A nanobody against an archaeal DUF2203 family protein

A phenylalanine on a helix of the target, a DUF2203 family protein from Archaea, marked the spot where two loops of a 118-residue nanobody met. All structures here were computed, and every effect on binding was judged from a predicted interface, not measured.

Target sequence: MEKTHLSLEEAEELITKIKPSIIKLMRINKVLLLLKSVRIEYDDPHMSMTYNLRKKKKLYKLSYDFYNLLDKLHTQGCLVRDLNRGEVDFHSMFDGREIMLCWQISEKNIRYWHEADGGRETKKPVSMLIKIRKRLI

Starting nanobody: EVQLQASGGGLVQPGGSLRLSCAASGILLLYLDLSWYRQAPGKQREVVATIVGGFIEEYQDSVEGRFTISRDMAKNTVYLQMNSLKPEDTAVYFCNALDKRDGPRNYWGQGTQVTVSS

Modelled complex:
């Protein structure tokens, strides 16, 4: 399946559509982590078994919803990097090579990019992409 | 460019503990099914623990309750905490990552030896 590559403009437009999905992923992730961390033991073994079965059923359902949503975002060109910080990259192209556009959910717009094989620590301002285009004109 | 680097093996007495680490580079763990496998001399490689989609932990019956698989997304690292080790846990341990996006691809780390002996 070929990767979806987005221009800066296309990625900016996609943000409003995917923001609810990213928030949902962050919420589901927190619920899953909490569910995995809580242990309840009742004096009655039957109550403990019932609790553990319900917990397992919830864990599977939420995991399925989480994974399915994550996969849908991937097909749109959206790569979720960090769910605690709400960090997202978009697959893009610049000057014939693959780059990543970097967005964090607390930001209104995409402000940074990095090389496709780089980490977010190598991020650079998107203004560099705009300046390069103006020079070519 | 995807690399898995396993470490943390060693020699330990029965009842002891070890923590194996597998650091990934070139790929994000969030999108992967993660497993630990082991291979004892003369035996086939067998799955020990798996994280499916980062949430569902599955264990071989013989290690359930003693081993815990986990991941640290900030360090892009998967772990296997091994407690109450027994001589039958002696093996070379391997980490595995399965990327199901765009066709299944398996990535294997190099093995790390775990020896449980008096």

Numbering runs sequentially along each chain and follows no antibody scheme. That phenylalanine, Phe66, lay against the binder's Leu30 in CDR1 and Phe55 in CDR2. CDR1 also covered the target's Leu70 and the strand from Leu79 to Arg81, CDR2 rested on helical residues including Leu32, Lys36 and Tyr60, and CDR3 reached His74.

1. Upon G53L, the complex was predicted to form more readily than with the starting design. Gly53 in CDR2 had only grazed the target's Tyr67, whereas leucine packed against both Tyr67 and Ser63. The added hydrocarbon probably filled space that glycine left empty beside the aromatic ring. The swap was carried forward.

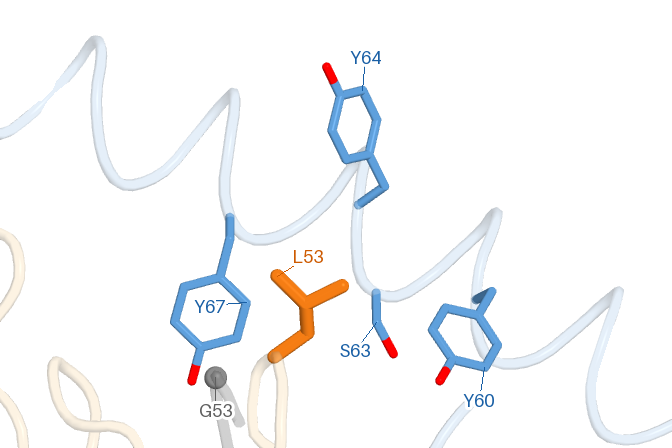
G53L, with the old residue in gray, the new side chain in orange and the target's Tyr60, Ser63, Tyr64 and Tyr67 in blue. The close-ups each come from a single predicted structure, whose polar contacts are dashed; the description keeps to bonds found in a majority of the models.

2. Computationally, the binder carrying G54A bound less favorably than the best design so far. This CDR2 position traded a glancing contact with the target's Tyr67 for packing against Phe66, and the binder's Ile56 gained contact with Ser63. However, the backbone of binder Leu30 lost its hydrogen bond to Tyr67, Leu53 left Ser63, and Phe55 left Lys36. These losses may have outweighed the gains, and glycine stayed.

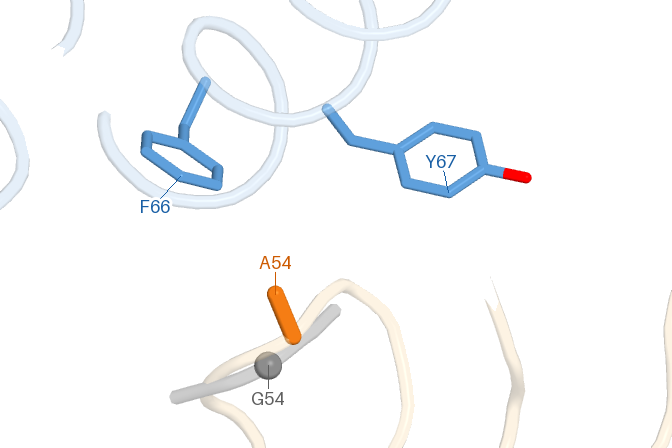
G54A beside the target's Phe66 and Tyr67.

3. L30P, applied to the best design so far, yielded a far looser predicted binder. Leu30 had nestled among the target's Phe66, Leu70 and Val80 while its backbone hydrogen-bonded to Tyr67. With proline, no reliable binding arrangement emerged. Proline has less reach, lacks an amide hydrogen and constrains the backbone, any of which could have unseated CDR1.

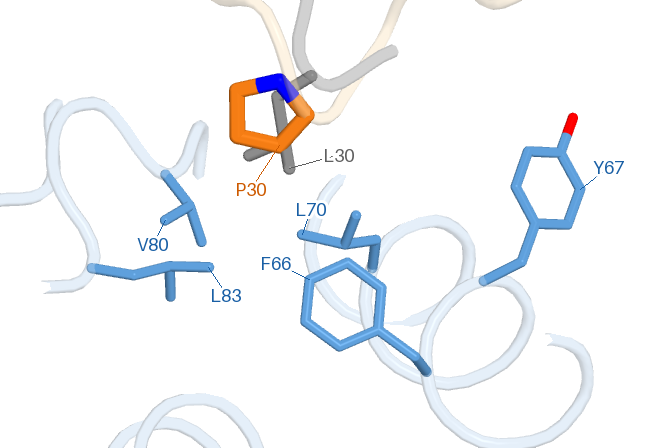
L30P with the target's Phe66, Tyr67, Leu70 and Val80.

4. F55L, compared with the best design so far, was predicted to reduce affinity greatly. The CDR2 ring had spanned the target's Leu32, Lys36, Ser63, Phe66 and Tyr67, and the leucine variant could not be placed with confidence. Hydrophobicity alone was apparently insufficient where a broad, flat side chain had fitted.

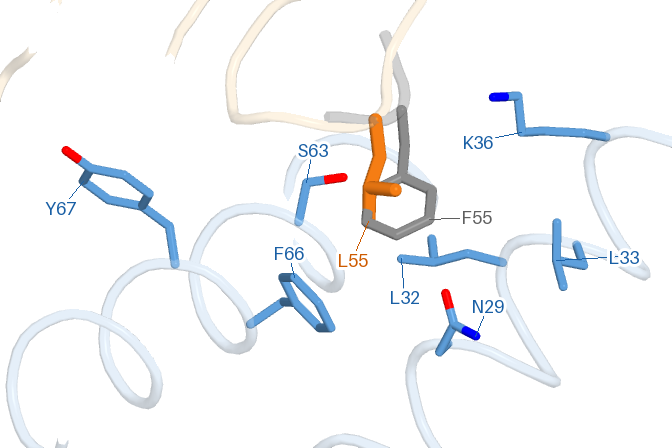
F55L among the target's Leu32, Lys36, Ser63, Phe66 and Tyr67.

5. For F55R, the computed verdict was much weaker binding than in the best design so far. The phenyl ring's packing around the target's Leu32 and Phe66 gave way to an uncertain pose. Arginine would bring a positive charge into largely nonpolar surroundings and close to the target's Lys36, probably a costly combination.

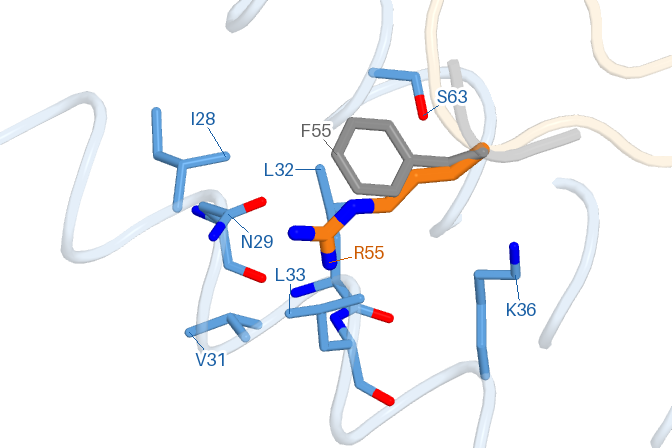
F55R laid onto the earlier design's pose, near the target's Asn29, Leu32, Leu33 and Lys36.

6. Upon L53E, the modelled complex formed far less readily than that of the best design so far. Leucine had covered the target's Ser63 and Tyr67, but glutamate left the nanobody without a dependable placement. Burying a carboxylate there would likely cost it its water without supplying a positive partner.

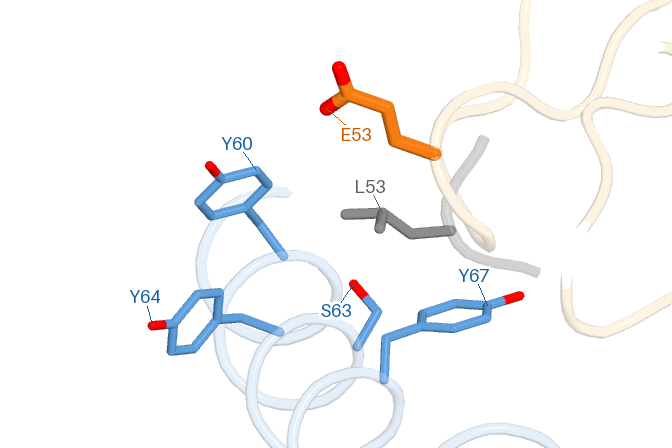
L53E beside the target's Tyr60, Ser63, Tyr64 and Tyr67.

7. Computationally, the Y31V variant bound much less favorably than the best design so far. Tyr31 in CDR1 had lain against the target's Leu70 and Leu79 and hydrogen-bonded to the backbone of Val80. The variant's position on the target was unresolved, presumably because valine is too short for that packing and has no hydroxyl to offer the strand.

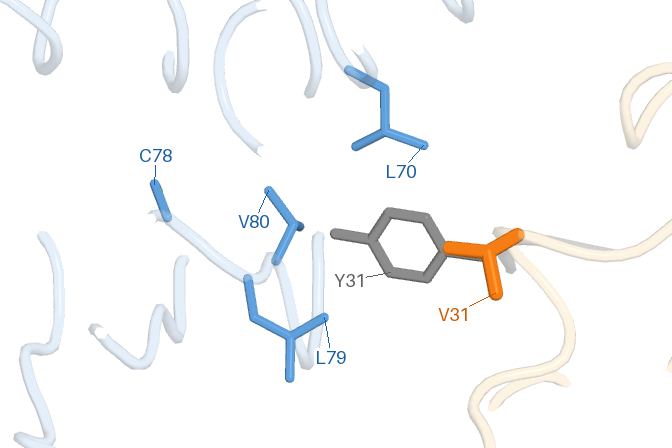
Y31V superimposed on the earlier design's pose, with the target's Leu70, Cys78, Leu79 and Val80.

8. L30F, applied to the best design so far, gave a much looser binder in the prediction. Leucine had fitted against the target's Phe66, Leu70 and Val80, while phenylalanine produced no trustworthy complex. Taken with the proline result, this suggested a hydrophobic recess selective for shape, with little room for a rigid ring.

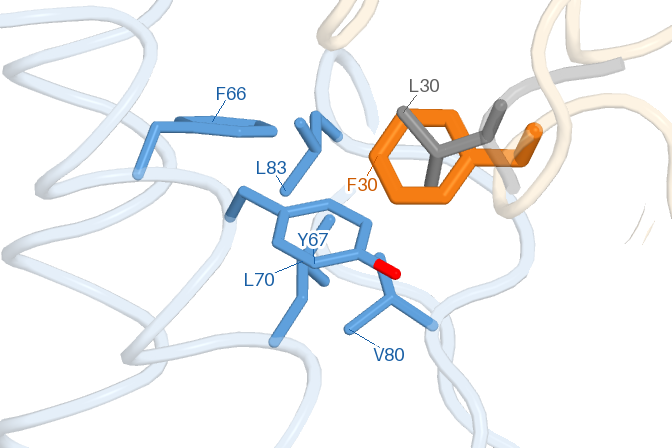
L30F with the target's Phe66, Leu70, Val80 and Leu83.

9. F55H was predicted to reduce affinity sharply relative to the best design so far. Histidine still touched the target's Leu32, and its backbone hydrogen-bonded to Lys36, but the packing against Lys36, Ser63, Phe66 and Tyr67 was gone. The smaller, more polar ring seemed unable to bridge this surface, and phenylalanine was retained.

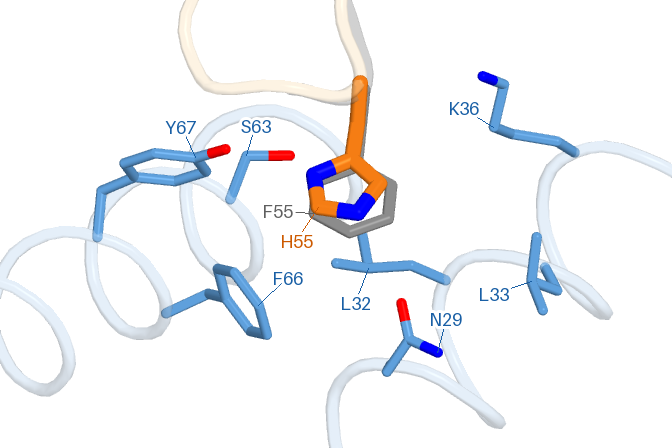
F55H among the target's Leu32, Lys36, Ser63, Phe66 and Tyr67.

10. For G54N, the computed verdict was improved binding over the best design so far. Asparagine packed against the target's Phe66, where glycine had merely brushed Tyr67. Elsewhere, binder Phe55 reached Asn29, Ile56 reached Ser63, and Asp102 hydrogen-bonded to His74, although the Leu30 backbone lost its bond to Tyr67. Alanine had also touched Phe66, so that contact alone could not explain the gain, which may have come from how the neighboring residues settled. G54N was carried forward alongside G53L.

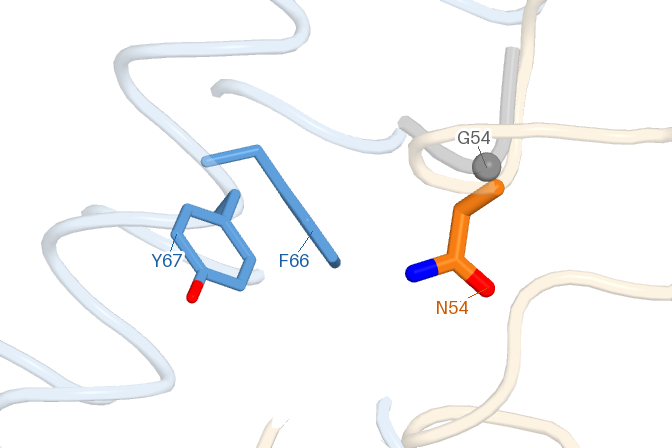
G54N beside the target's Phe66 and Tyr67.

11. Upon I56N, the complex was expected to form far less readily than with the best design so far. Ile56 in CDR2 had packed against the target's Leu59, Tyr60 and Ser63. Asparagine kept Tyr60 and hydrogen-bonded to Ser63 but let go of Leu59, and the binder's Leu53, Phe55 and Asp102 lost contact with Ser63, Asn29 and Met1, respectively. The new hydrogen bond was apparently poor compensation for nonpolar packing.

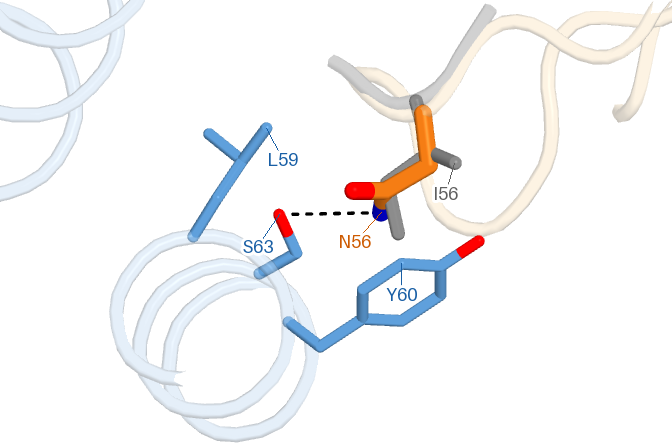
I56N with the target's Leu59, Tyr60 and Ser63.

12. Computationally, the binder carrying Y31R bound far less favorably than the best design so far. No credible pose replaced the one in which tyrosine met the target's Leu70, Leu79 and Val80. Arginine has length and hydrogen-bond donors, unlike valine, but its charged tip was probably a poor substitute for an aromatic ring between leucines.

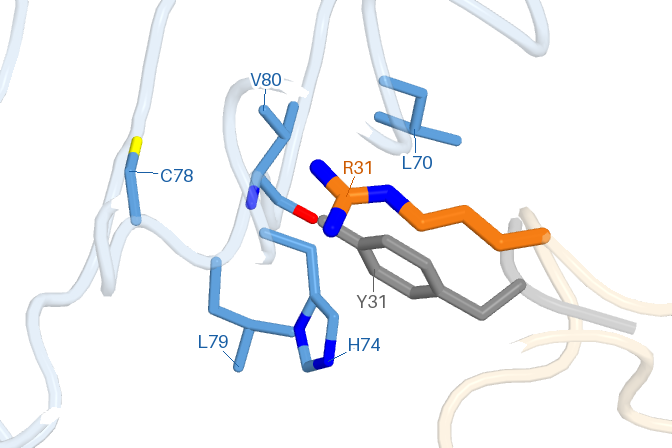
Y31R laid onto the earlier design's pose, with the target's Leu70, His74, Leu79 and Val80.

13. E58N yielded a binder predicted to be about equivalent to the best design so far. Glu58 in CDR2 had hydrogen-bonded to the target's Tyr60, whereas asparagine made no lasting contact. The bond therefore seemed to contribute little, as is common when water can satisfy both partners. The swap was not kept.

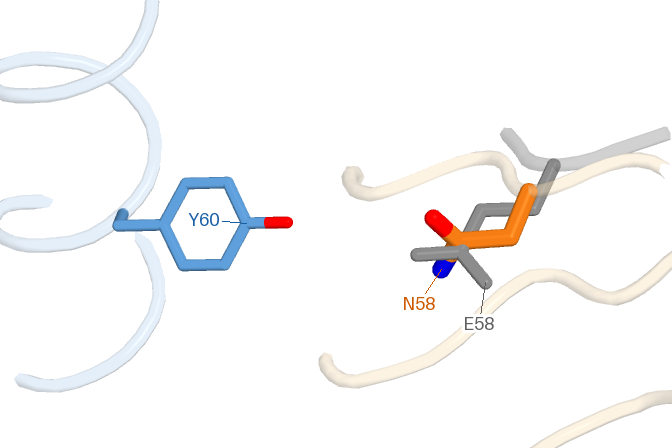
E58N beside the target's Tyr60.

14. Y31V, now tried with Asn54 in place, was predicted to reduce affinity greatly compared with the best design so far. Without tyrosine's packing against the target's Leu70 and Leu79 and its bond to the Val80 backbone, the nanobody again had no well-defined placement. The change in CDR2 had apparently not eased the dependence on this CDR1 ring.

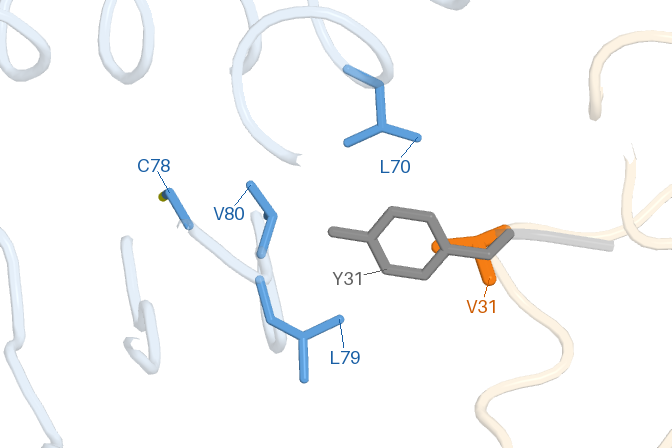
Y31V overlaid on the earlier design's pose, near the target's Leu70, Cys78, Leu79 and Val80.

15. For R101K, the computed verdict was weaker binding than in the best design so far. Arg101 in CDR3 had rested against the target's His74, while lysine formed a salt bridge with Asp71. Binder Tyr31 gained contact with His74 and Met73 with Leu83, but Phe55 left Leu33, and Asp102 shifted its hydrogen bond from His74 to the Met1 backbone. These mixed changes did not clearly explain the decline, though arginine's flat guanidinium group may have suited the histidine ring.

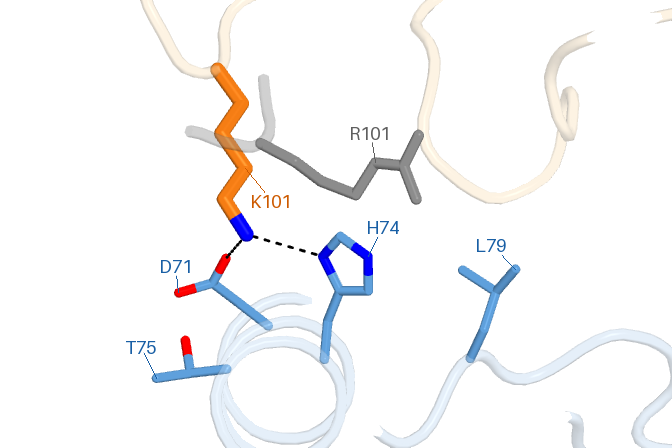
R101K with the target's Asp71, His74, Thr75 and Leu79.

16. Upon L53G, the modelled complex formed far less readily than that of the best design so far. Leu53 had by then been packing against the target's Ser63, Tyr64 and Tyr67, and glycine held none of them steadily. The binder also lost the hydrogen bond from its Phe55 backbone to Lys36 and the contact of Asp102 with Met1. This reversal indicated that leucine still mattered with Asn54 present.

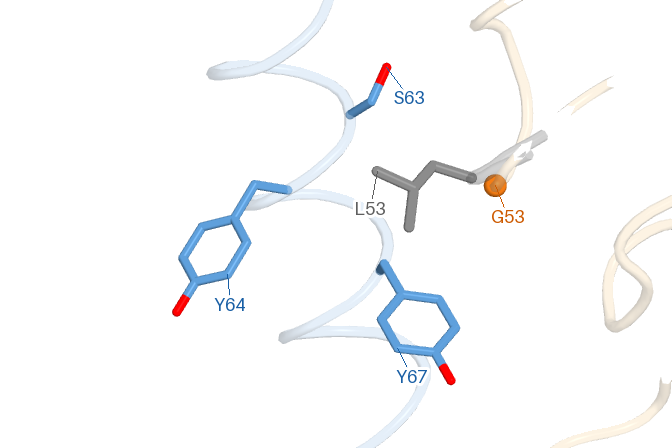
L53G beside the target's Ser63, Tyr64 and Tyr67.

17. Computationally, the binder carrying F55Y bound comparably to the best design so far. Tyrosine preserved the packing against the target's Leu32, Lys36 and Phe66, along with the backbone's hydrogen bond to Lys36. It exchanged Leu33 for Ser63 and hydrogen-bonded to Asn29, which phenylalanine had simply touched. The six-membered ring seemed to be what counted, with the hydroxyl adding no clear benefit, and Phe55 stayed.

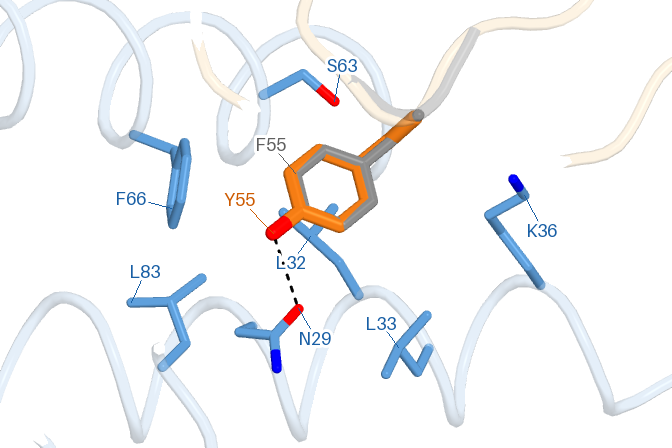
F55Y among the target's Asn29, Leu32, Lys36, Ser63 and Phe66.

The best design overall was variant 10, carrying G53L/G54N. It was predicted to bind far better than the starting nanobody, and its interface was modelled with confidence.

Final nanobody: EVQLQASGGGLVQPGGSLRLSCAASGILLLYLDLSWYRQAPGKQREVVATIVLNFIEEYQDSVEGRFTISRDMAKNTVYLQMNSLKPEDTAVYFCNALDKRDGPRNYWGQGTQVTVSS

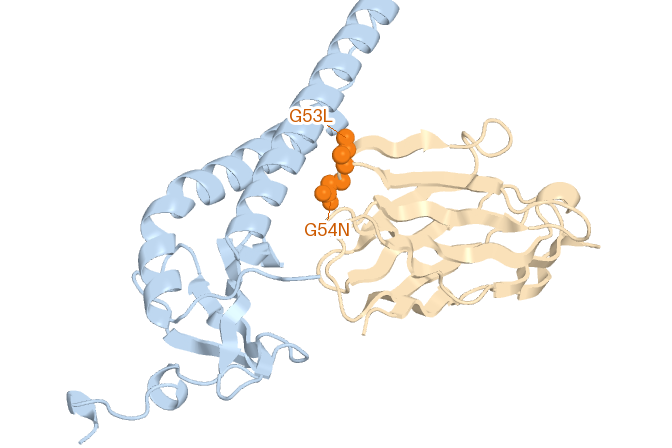
The whole final complex, with the target in pale blue, the binder in pale orange and the side chains of G53L/G54N as orange spheres.

For this target, the predictions favored a closely fitted, largely nonpolar surface built from CDR1 and CDR2. In CDR1, that meant leucine at binder position 30, against the target's Phe66, Leu70 and Val80, and tyrosine at 31, covering Leu70 and Leu79 while bonding to the Val80 backbone. In CDR2, it meant leucine at 53 against Ser63, Tyr64 and Tyr67, asparagine at 54 beside Phe66, phenylalanine or tyrosine at 55 between Leu32 and Phe66, and isoleucine at 56 against Leu59 and Tyr60. In CDR3, arginine was preferred to lysine at 101. The hydrogen bond from binder Glu58 appeared dispensable, while the salt bridge from Glu57 to the target's Lys36 was present at both start and finish but never tested.

The predictions disfavored the charged side chains tried at binder positions 31, 53 and 55, smaller residues at those same positions, alanine at 54 and a polar amide at 56. Nor were nonpolar residues interchangeable: proline or phenylalanine at 30, valine at 31 and leucine at 55 each cut predicted binding sharply, suggesting that a side chain here had to match the target in shape as well as in hydrophobicity.